# Mutating an antibody against an acyl-CoA thioester hydrolase

The target is an acyl-CoA thioester hydrolase from the FCB group.

Target sequence: MIKHIYKIRVRYSDTDQMRFVYHAKFFEYFEWARTELLRDYGLPYSEIERMGYLIPVLEAFARFKKPAYYDDLLRIETFMKEIPNLKFRLEYEVYRDVDDELVAEGYTEHVFLDAKTYKPVKPPEVFMNFVIENFKSCKNKRC

Starting antibody Fv, with heavy (HC) and light (LC) chains each numbered sequentially: VH: QVQLTESGPGLVAPSQSLSITCTVSGFELTKGGAHWVRQPPGKGLEWLVVIKRLGEKYYNSALKSRLSISKDNSKSQVFLKMNSLQTDDTAMYYCARAGQLGYWGQGTTLTVSS VL: DIELTQSPATLSVTPGDSVSLSCRASQSISLKLHWYQQKSHESPRLLIKYAPELESGIPSRFSGSGSGTDFTLSINSVETEDFGMYFCQQAYTGKRTFGGGTKLEIK

Modelled complex:
Amino acid sequence: MIKHIYKIRVRYSDTDQMRFVYHAKFFEYFEWARTELLRDYGLPYSEIERMGYLIPVLEAFARFKKPAYYDDLLRIETFMKEIPNLKFRLEYEVYRDVDDELVAEGYTEHVFLDAKTYKPVKPPEVFMNFVIENFKSCKNKRC
Amino acid sequence: QVQLTESGPGLVAPSQSLSITCTVSGFELTKGGAHWVRQPPGKGLEWLVVIKRLGEKYYNSALKSRLSISKDNSKSQVFLKMNSLQTDDTAMYYCARAGQLGYWGQGTTLTVSS
Amino acid sequence: DIELTQSPATLSVTPGDSVSLSCRASQSISLKLHWYQQKSHESPRLLIKYAPELESGIPSRFSGSGSGTDFTLSINSVETEDFGMYFCQQAYTGKRTFGGGTKLEIK
Repeated sequence: MIKHIYKIRVRYSDTDQMRFVYHAKFFEYFEWARTELLRDYGLPYSEIERMGYLIPVLEAFARFKKPAYYDDLLRIETFMKEIPNLKFRLEYEVYRDVDDELVAEGYTEHVFLDAKTYKPVKPPEVFMNFVIENFKSCKNKRC
Repeated sequence: QVQLTESGPGLVAPSQSLSITCTVSGFELTKGGAHWVRQPPGKGLEWLVVIKRLGEKYYNSALKSRLSISKDNSKSQVFLKMNSLQTDDTAMYYCARAGQLGYWGQGTTLTVSS
Repeated sequence: DIELTQSPATLSVTPGDSVSLSCRASQSISLKLHWYQQKSHESPRLLIKYAPELESGIPSRFSGSGSGTDFTLSINSVETEDFGMYFCQQAYTGKRTFGGGTKLEIK
């Protein structure tokens, strides 16, 4: 599987009157983590769009386990557990970095679209090469 | 039910090294970690070191050169080593589950004396 | 390193009194402060986390407040089982710091 780590500092504007992060903000945190995963492997959204593709979110899910507070440092661990065919799925685990507390978890599912036709297409070859090169399995690594 | 149990040598001569073990049950060390905290007789609590779930470590700055921590996930054990012991290292040594330190062992006493 | 100053060092009270214990940090630590109780010959016990959040199983007569540099643990109507030491602890960084403690004793 592919694993990526990104850290985000909770801002005051992320919190509501209950003094912790408003639940919808976690979908923004997932987006930031996903964006940085793609960027770190040379495929920022701008490059994918230049190549003539769009990557809409088909489904997003979050489960909230513990509150996160202003000025928490959140560590987002993002996983791609399956080699994609048409759709690709990312799973997220959000920890408070200082104490490893699991604050939230979730997933997003995506598809590549041709930017001209808006029809689903298989992921670009450059994306699939990145996935295959970086994908780790129990077969290649003792679990 | 989370439990932590410290075991150590009890009495050690100055300049020698301390090795103490924290044995845990009720949680997996692959999903957690532990802190070490000491308390000299009649004094307050002094945080020493933590090993986190993924192996990241933080040390008390004043003691860092003398401390090491490791864990063996398969044995459910966390290990503290402290070198160059002096008499003022005499204390109760506790391990506590990483996080907000909600679970503590009963502690093990170390006396450093000639 | 972040220093925590607890005051008073000792607080003598009669059961039924209400009390407040202070913890002051050397820099802002947001809400990242925990409170512990330690009775004679026992391990510390977590009471309050993240400034106001009561730990599960802790009596509601305990409460916490504050943010930034100034924090308070309050005990409403002290009971005989509450006598002992109280420590604050910062969790703002990966390192931890304990305050020097406040002894709550019977008058």

Every structure and change in binding here is a prediction, not a measurement.

## 1. HC K52V and HC R53H

In CDR-H2, HC K52 forms a salt bridge with target D97, while HC R53 pairs with target E77 and hydrogen-bonds to Y95. Both rest against target D100. Do HC K52V and HC R53H weaken binding?

Result: Yes, predicted binding falls sharply.

The variant has no reliable pose to inspect. Removing two positive charges beside acidic target residues is a plausible cause.

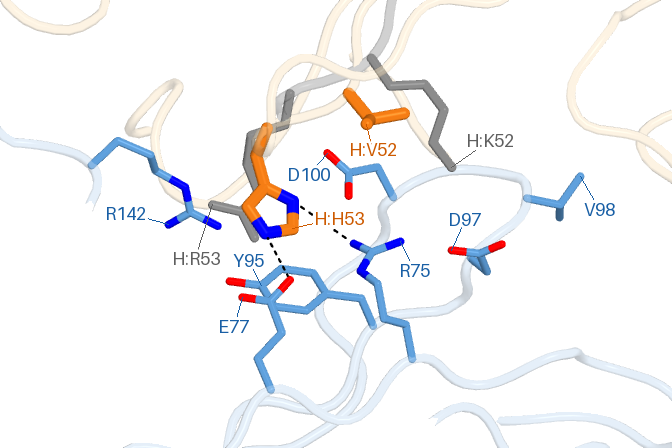
HC K52V and HC R53H near target E77, Y95, D97 and D100, with old side chains gray, new ones orange and target residues blue. Each close-up shows one of several predicted models, with close polar atoms joined by dashes; the text goes by what most predictions agree on, which may be fewer bonds.

## 2. HC L54I, LC Y92R and LC R96S

HC L54 grazes target K3, R75 and E77. In CDR-L3, LC Y92 hydrogen-bonds to target D71, and LC R96 to the backbone of target V98. Does this trio of mutations help, hurt or do nothing?

Result: It hurts predicted binding badly.

The pose is too uncertain to assign blame, though both hydrogen bonds may be casualties.

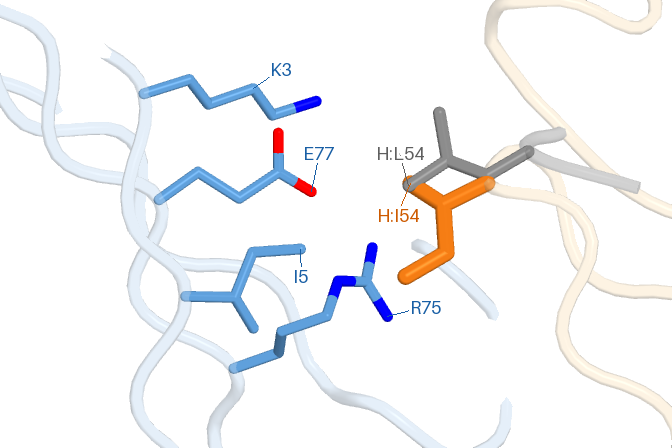
HC L54I near target K3, R75 and E77.

## 3. HC K52S and HC R53K

HC K52S removes the charge that pairs with target D97, while HC R53K preserves the one facing target E77. Is binding tighter, looser or the same?

Result: Much looser, by prediction.

No dependable pose emerges. Variants 1 and 3 both replace HC K52, hinting that this lysine matters.

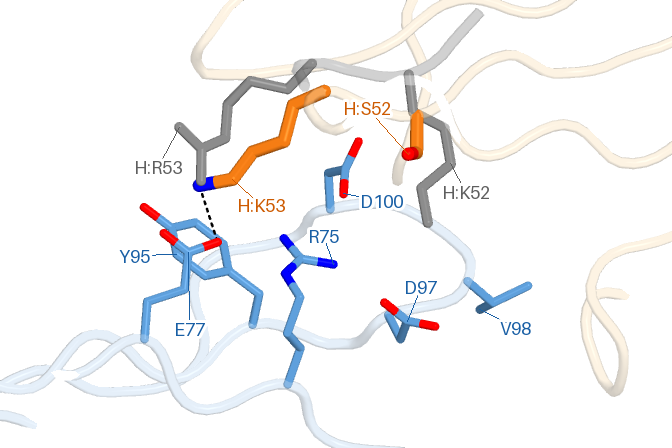
HC K52S and HC R53K near target E77, D97 and D100.

## 4. LC A91F and LC Y92W

These mutations enlarge LC A91, which brushes target V98, and LC Y92, the partner of target D71. Where does the variant land relative to the parent sequence?

Result: About on par in predicted binding, so the parent sequence stays.

Both new rings only skim the target. Hydrogen bonds to the side chains of target D71, D99 and E101 disappear, but new ones to the backbones of D71 and D99 may compensate.

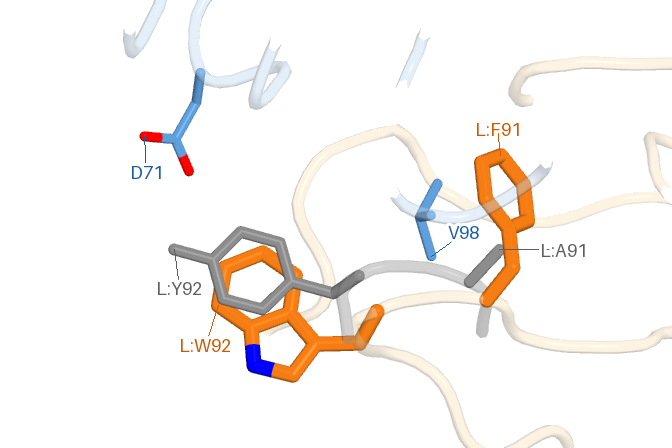
LC A91F and LC Y92W near target D71 and V98.

## 5. HC G99A and LC S30R

HC G99, in CDR-H3, lightly touches target D99, as LC S30, in CDR-L1, does target Y70 and D71. How does binding shift, if at all, with HC G99A and LC S30R?

Result: Predicted binding shifts downward.

Without a trustworthy pose, the cause remains open.

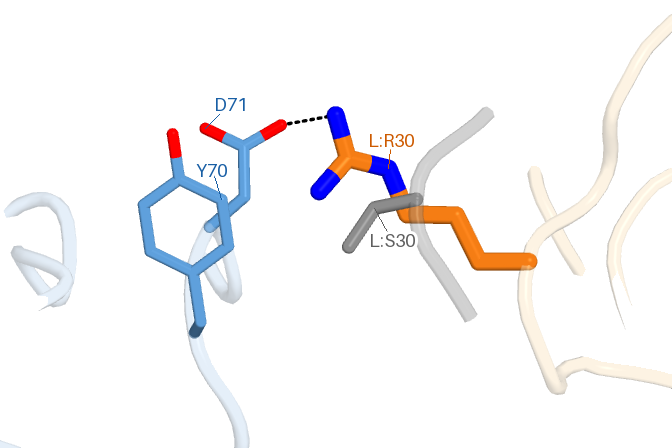
LC S30R near target Y70 and D71.

## 6. HC R53K and LC L31I

HC R53 engages target E77, Y95 and D100, and LC L31 lies against target R19 and Y69. Does binding drop with HC R53K and LC L31I?

Result: No, it is predicted to rise, and this variant becomes the parent sequence.

HC K53 keeps the arginine's contacts and adds a salt bridge to target E93. LC I31 holds target Y69 but loses R19. Either mutation could explain the gain. Lysine appears acceptable here, making HC K52S the likelier problem in variant 3.

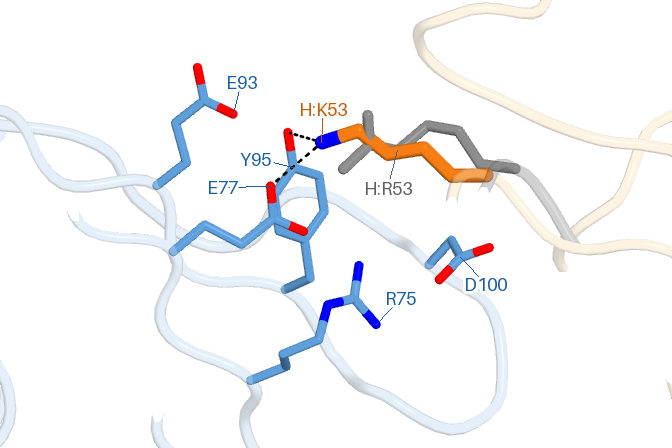
HC R53K near target E77, E93, Y95 and D100.

## 7. HC G99Q, LC G94L and LC K95P

HC G99 and LC G94 make only glancing contact with target D99 and V98, respectively, and LC K95 has no consistent partner. Are these mutations helpful, harmful or neutral?

Result: Helpful to predicted binding, and all three are carried forward.

HC Q99 now rests on target E101, and LC L94 meets target V98, a natural hydrophobic pairing. LC P95 has no lasting contact. The added packing may outweigh several lost polar contacts, including the bridge to target E93.

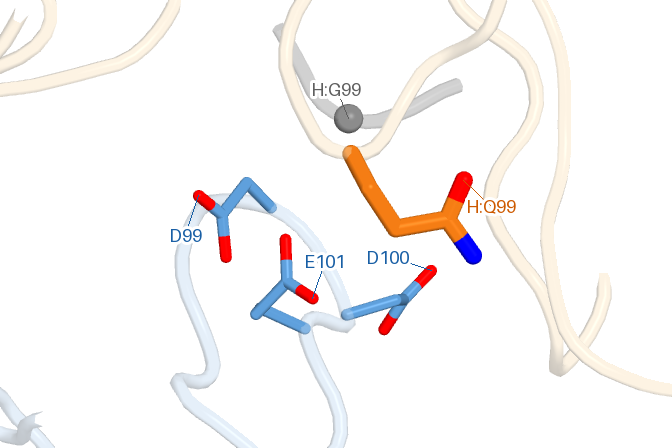
HC G99Q near target D99, D100 and E101.

## 8. LC S30Y and LC L94F

LC S30 grazes target Y70, and LC L94 sits against target V98. With aromatic rings at both positions, is the verdict tighter, looser or unchanged?

Result: Far looser in the prediction.

LC Y30 presses against target Y70 and LC F94 still meets V98, so the contacts do not explain the drop. The rings may be too bulky.

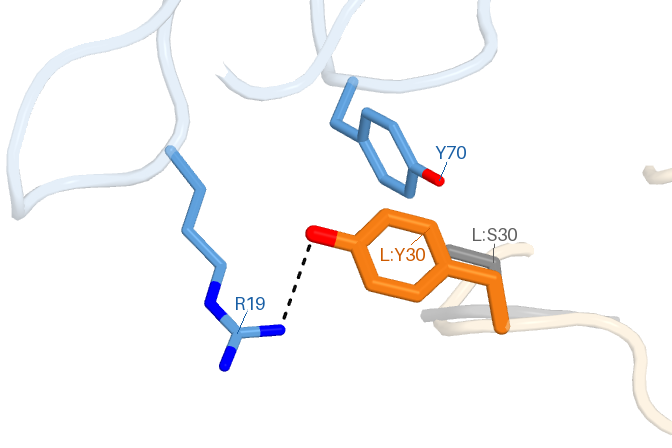
LC S30Y near target R19 and Y70.

## 9. HC Q99N and HC Q100Y

HC Q99 leans on target E101, while HC Q100 just reaches target K66 and E101. Where do HC Q99N and HC Q100Y place the variant against the parent sequence?

Result: Far below it in predicted binding.

HC N99 hydrogen-bonds to target E101, and HC Y100 lies against that same residue. LC K32 loses its bond to the target Y70 backbone, but variant 6 improves despite that loss, so the cause is unclear.

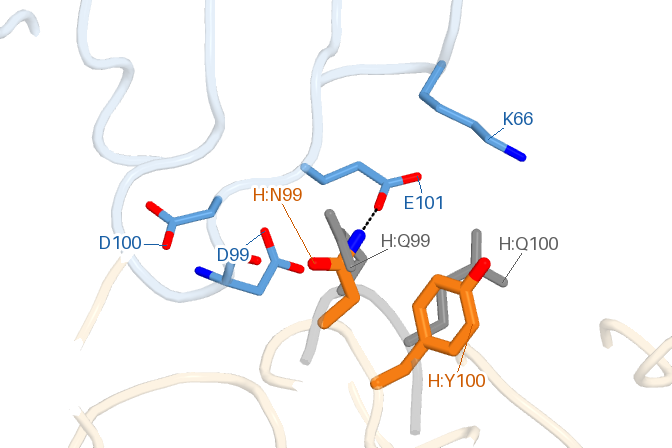
HC Q99N and HC Q100Y near target K66, D99 and E101.

## 10. HC T30I and LC Y50H

HC T30, in CDR-H1, has no regular target contact. LC Y50, in CDR-L2, rests on target Y69 and hydrogen-bonds to target R96. Which way, if any, do these mutations move binding?

Result: Predicted binding hardly moves, and neither is kept.

LC H50 largely lets go of both partners, while HC I30 reaches target K141. Gains and losses may cancel.

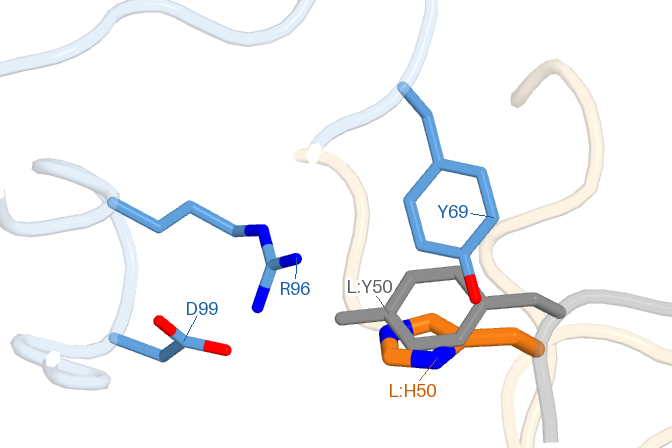
LC Y50H near target Y69, R96 and D99.

## 11. LC S30T and LC P52N

LC S30 skims target Y70, and LC P52, in CDR-L2, makes no stable contact. Does binding go down after LC S30T and LC P52N?

Result: No, predicted binding goes up, and both join the parent sequence.

LC T30 settles against target Y70, and LC I31 regains target R19. Threonine's extra methyl group may supply just enough bulk, though LC N52, still without a steady partner, could contribute indirectly.

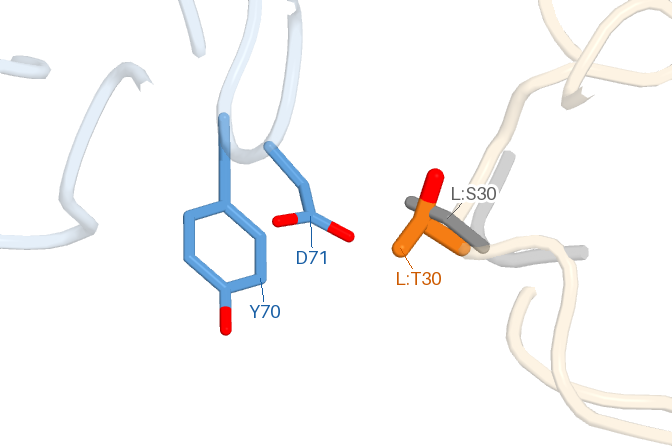
LC S30T near target Y70 and D71.

## 12. LC I31V and LC Y50N

LC I31 contacts target R19 and Y69, and LC Y50 engages target Y69 and R96. Does shrinking both help, hurt or make no difference?

Result: It hurts predicted binding.

Both still touch target Y69, but the hydrogen bond to target R96 and packing against R19 and Y70 disappear. Variant 10 loses that bond without a net cost, so the thinner packing may matter more.

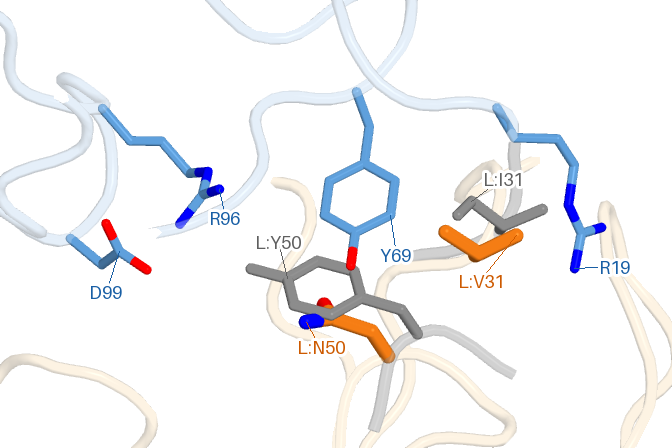
LC I31V and LC Y50N near target R19, Y69 and R96.

## 13. HC G33A and LC E53I

HC G33, in CDR-H1, has no persistent contact, while LC E53, in CDR-L2, hydrogen-bonds to target Y69. Do these mutations leave binding tighter, looser or the same?

Result: Predicted binding is much looser.

HC A33 meets target D100, but LC I53 cannot make the bond to Y69, and packing against target E101 and R19 is lost. Either the missing polar group or crowding by alanine could be responsible.

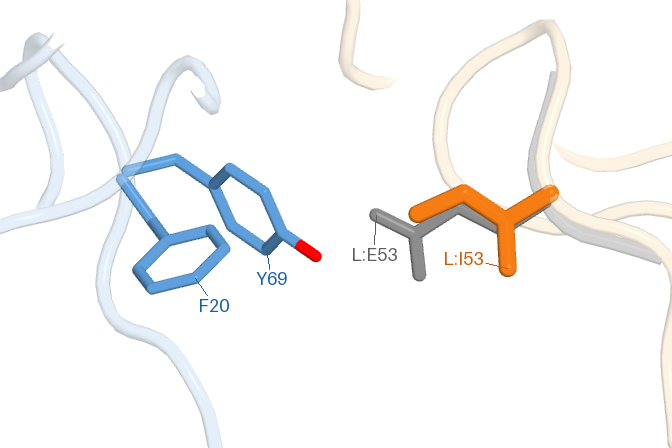
LC E53I near target F20 and Y69.

## 14. HC K31R, HC L54D and LC K32H

HC K31 brushes target D100, and HC L54 lies against target R75. LC K32 forms a salt bridge with target D72 and bonds to the Y70 backbone. Where does this variant stand relative to the parent sequence?

Result: Far below it, as computed.

HC R31 remains peripheral. HC D54 pairs with target K3 but sits near the like-charged E77, and LC H32 trades the D72 salt bridge for a hydrogen bond. Poorer charge matching is a plausible cause.

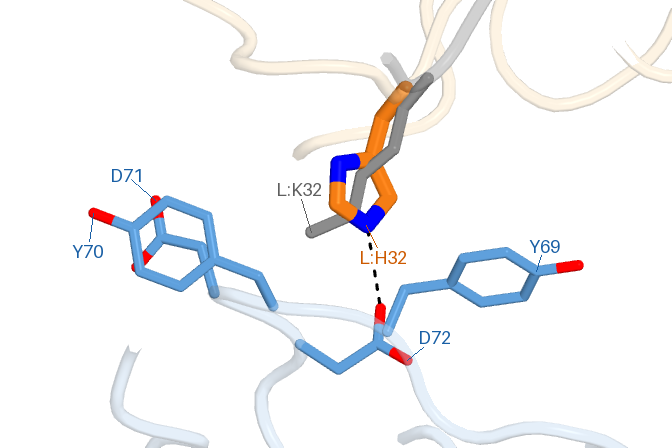
LC K32H near target Y70, D71 and D72.

## What this target wants

Variant 11 is the best overall, with predicted binding far better than the start and a moderately confident interface. It carries HC R53K and G99Q, plus LC S30T, L31I, P52N, G94L and K95P.

Final sequence: VH: QVQLTESGPGLVAPSQSLSITCTVSGFELTKGGAHWVRQPPGKGLEWLVVIKKLGEKYYNSALKSRLSISKDNSKSQVFLKMNSLQTDDTAMYYCARAQQLGYWGQGTTLTVSS VL: DIELTQSPATLSVTPGDSVSLSCRASQSITIKLHWYQQKSHESPRLLIKYANELESGIPSRFSGSGSGTDFTLSINSVETEDFGMYFCQQAYTLPRTFGGGTKLEIK

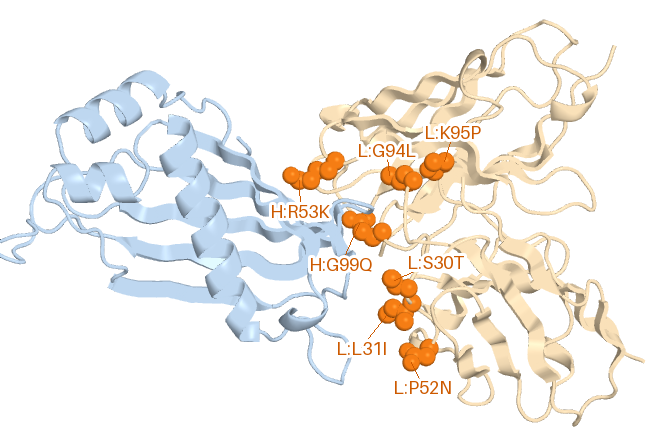
The final complex, with the target pale blue, the binder pale orange and mutated side chains as orange spheres.

Every variant combines mutations, so single-position preferences are inferences. The predictions favor lysines at HC 52, HC 53 and LC 32, facing target D97, E77 and D72. They also favor moderate-sized side chains for packing: HC Q99 on target E101, LC L94 on V98, LC T30 on Y70, and LC I31 on R19 and Y69. LC Y50, LC E53 and LC Y92 supply hydrogen bonds, though the two tyrosines appear to tolerate some other rings.

The predictions disfavor variants that strip those positive charges, put an acid at HC 54, make LC 53 hydrophobic, shrink LC 31 and LC 50 together, or add much bulk at LC 30, LC 94 or HC 100.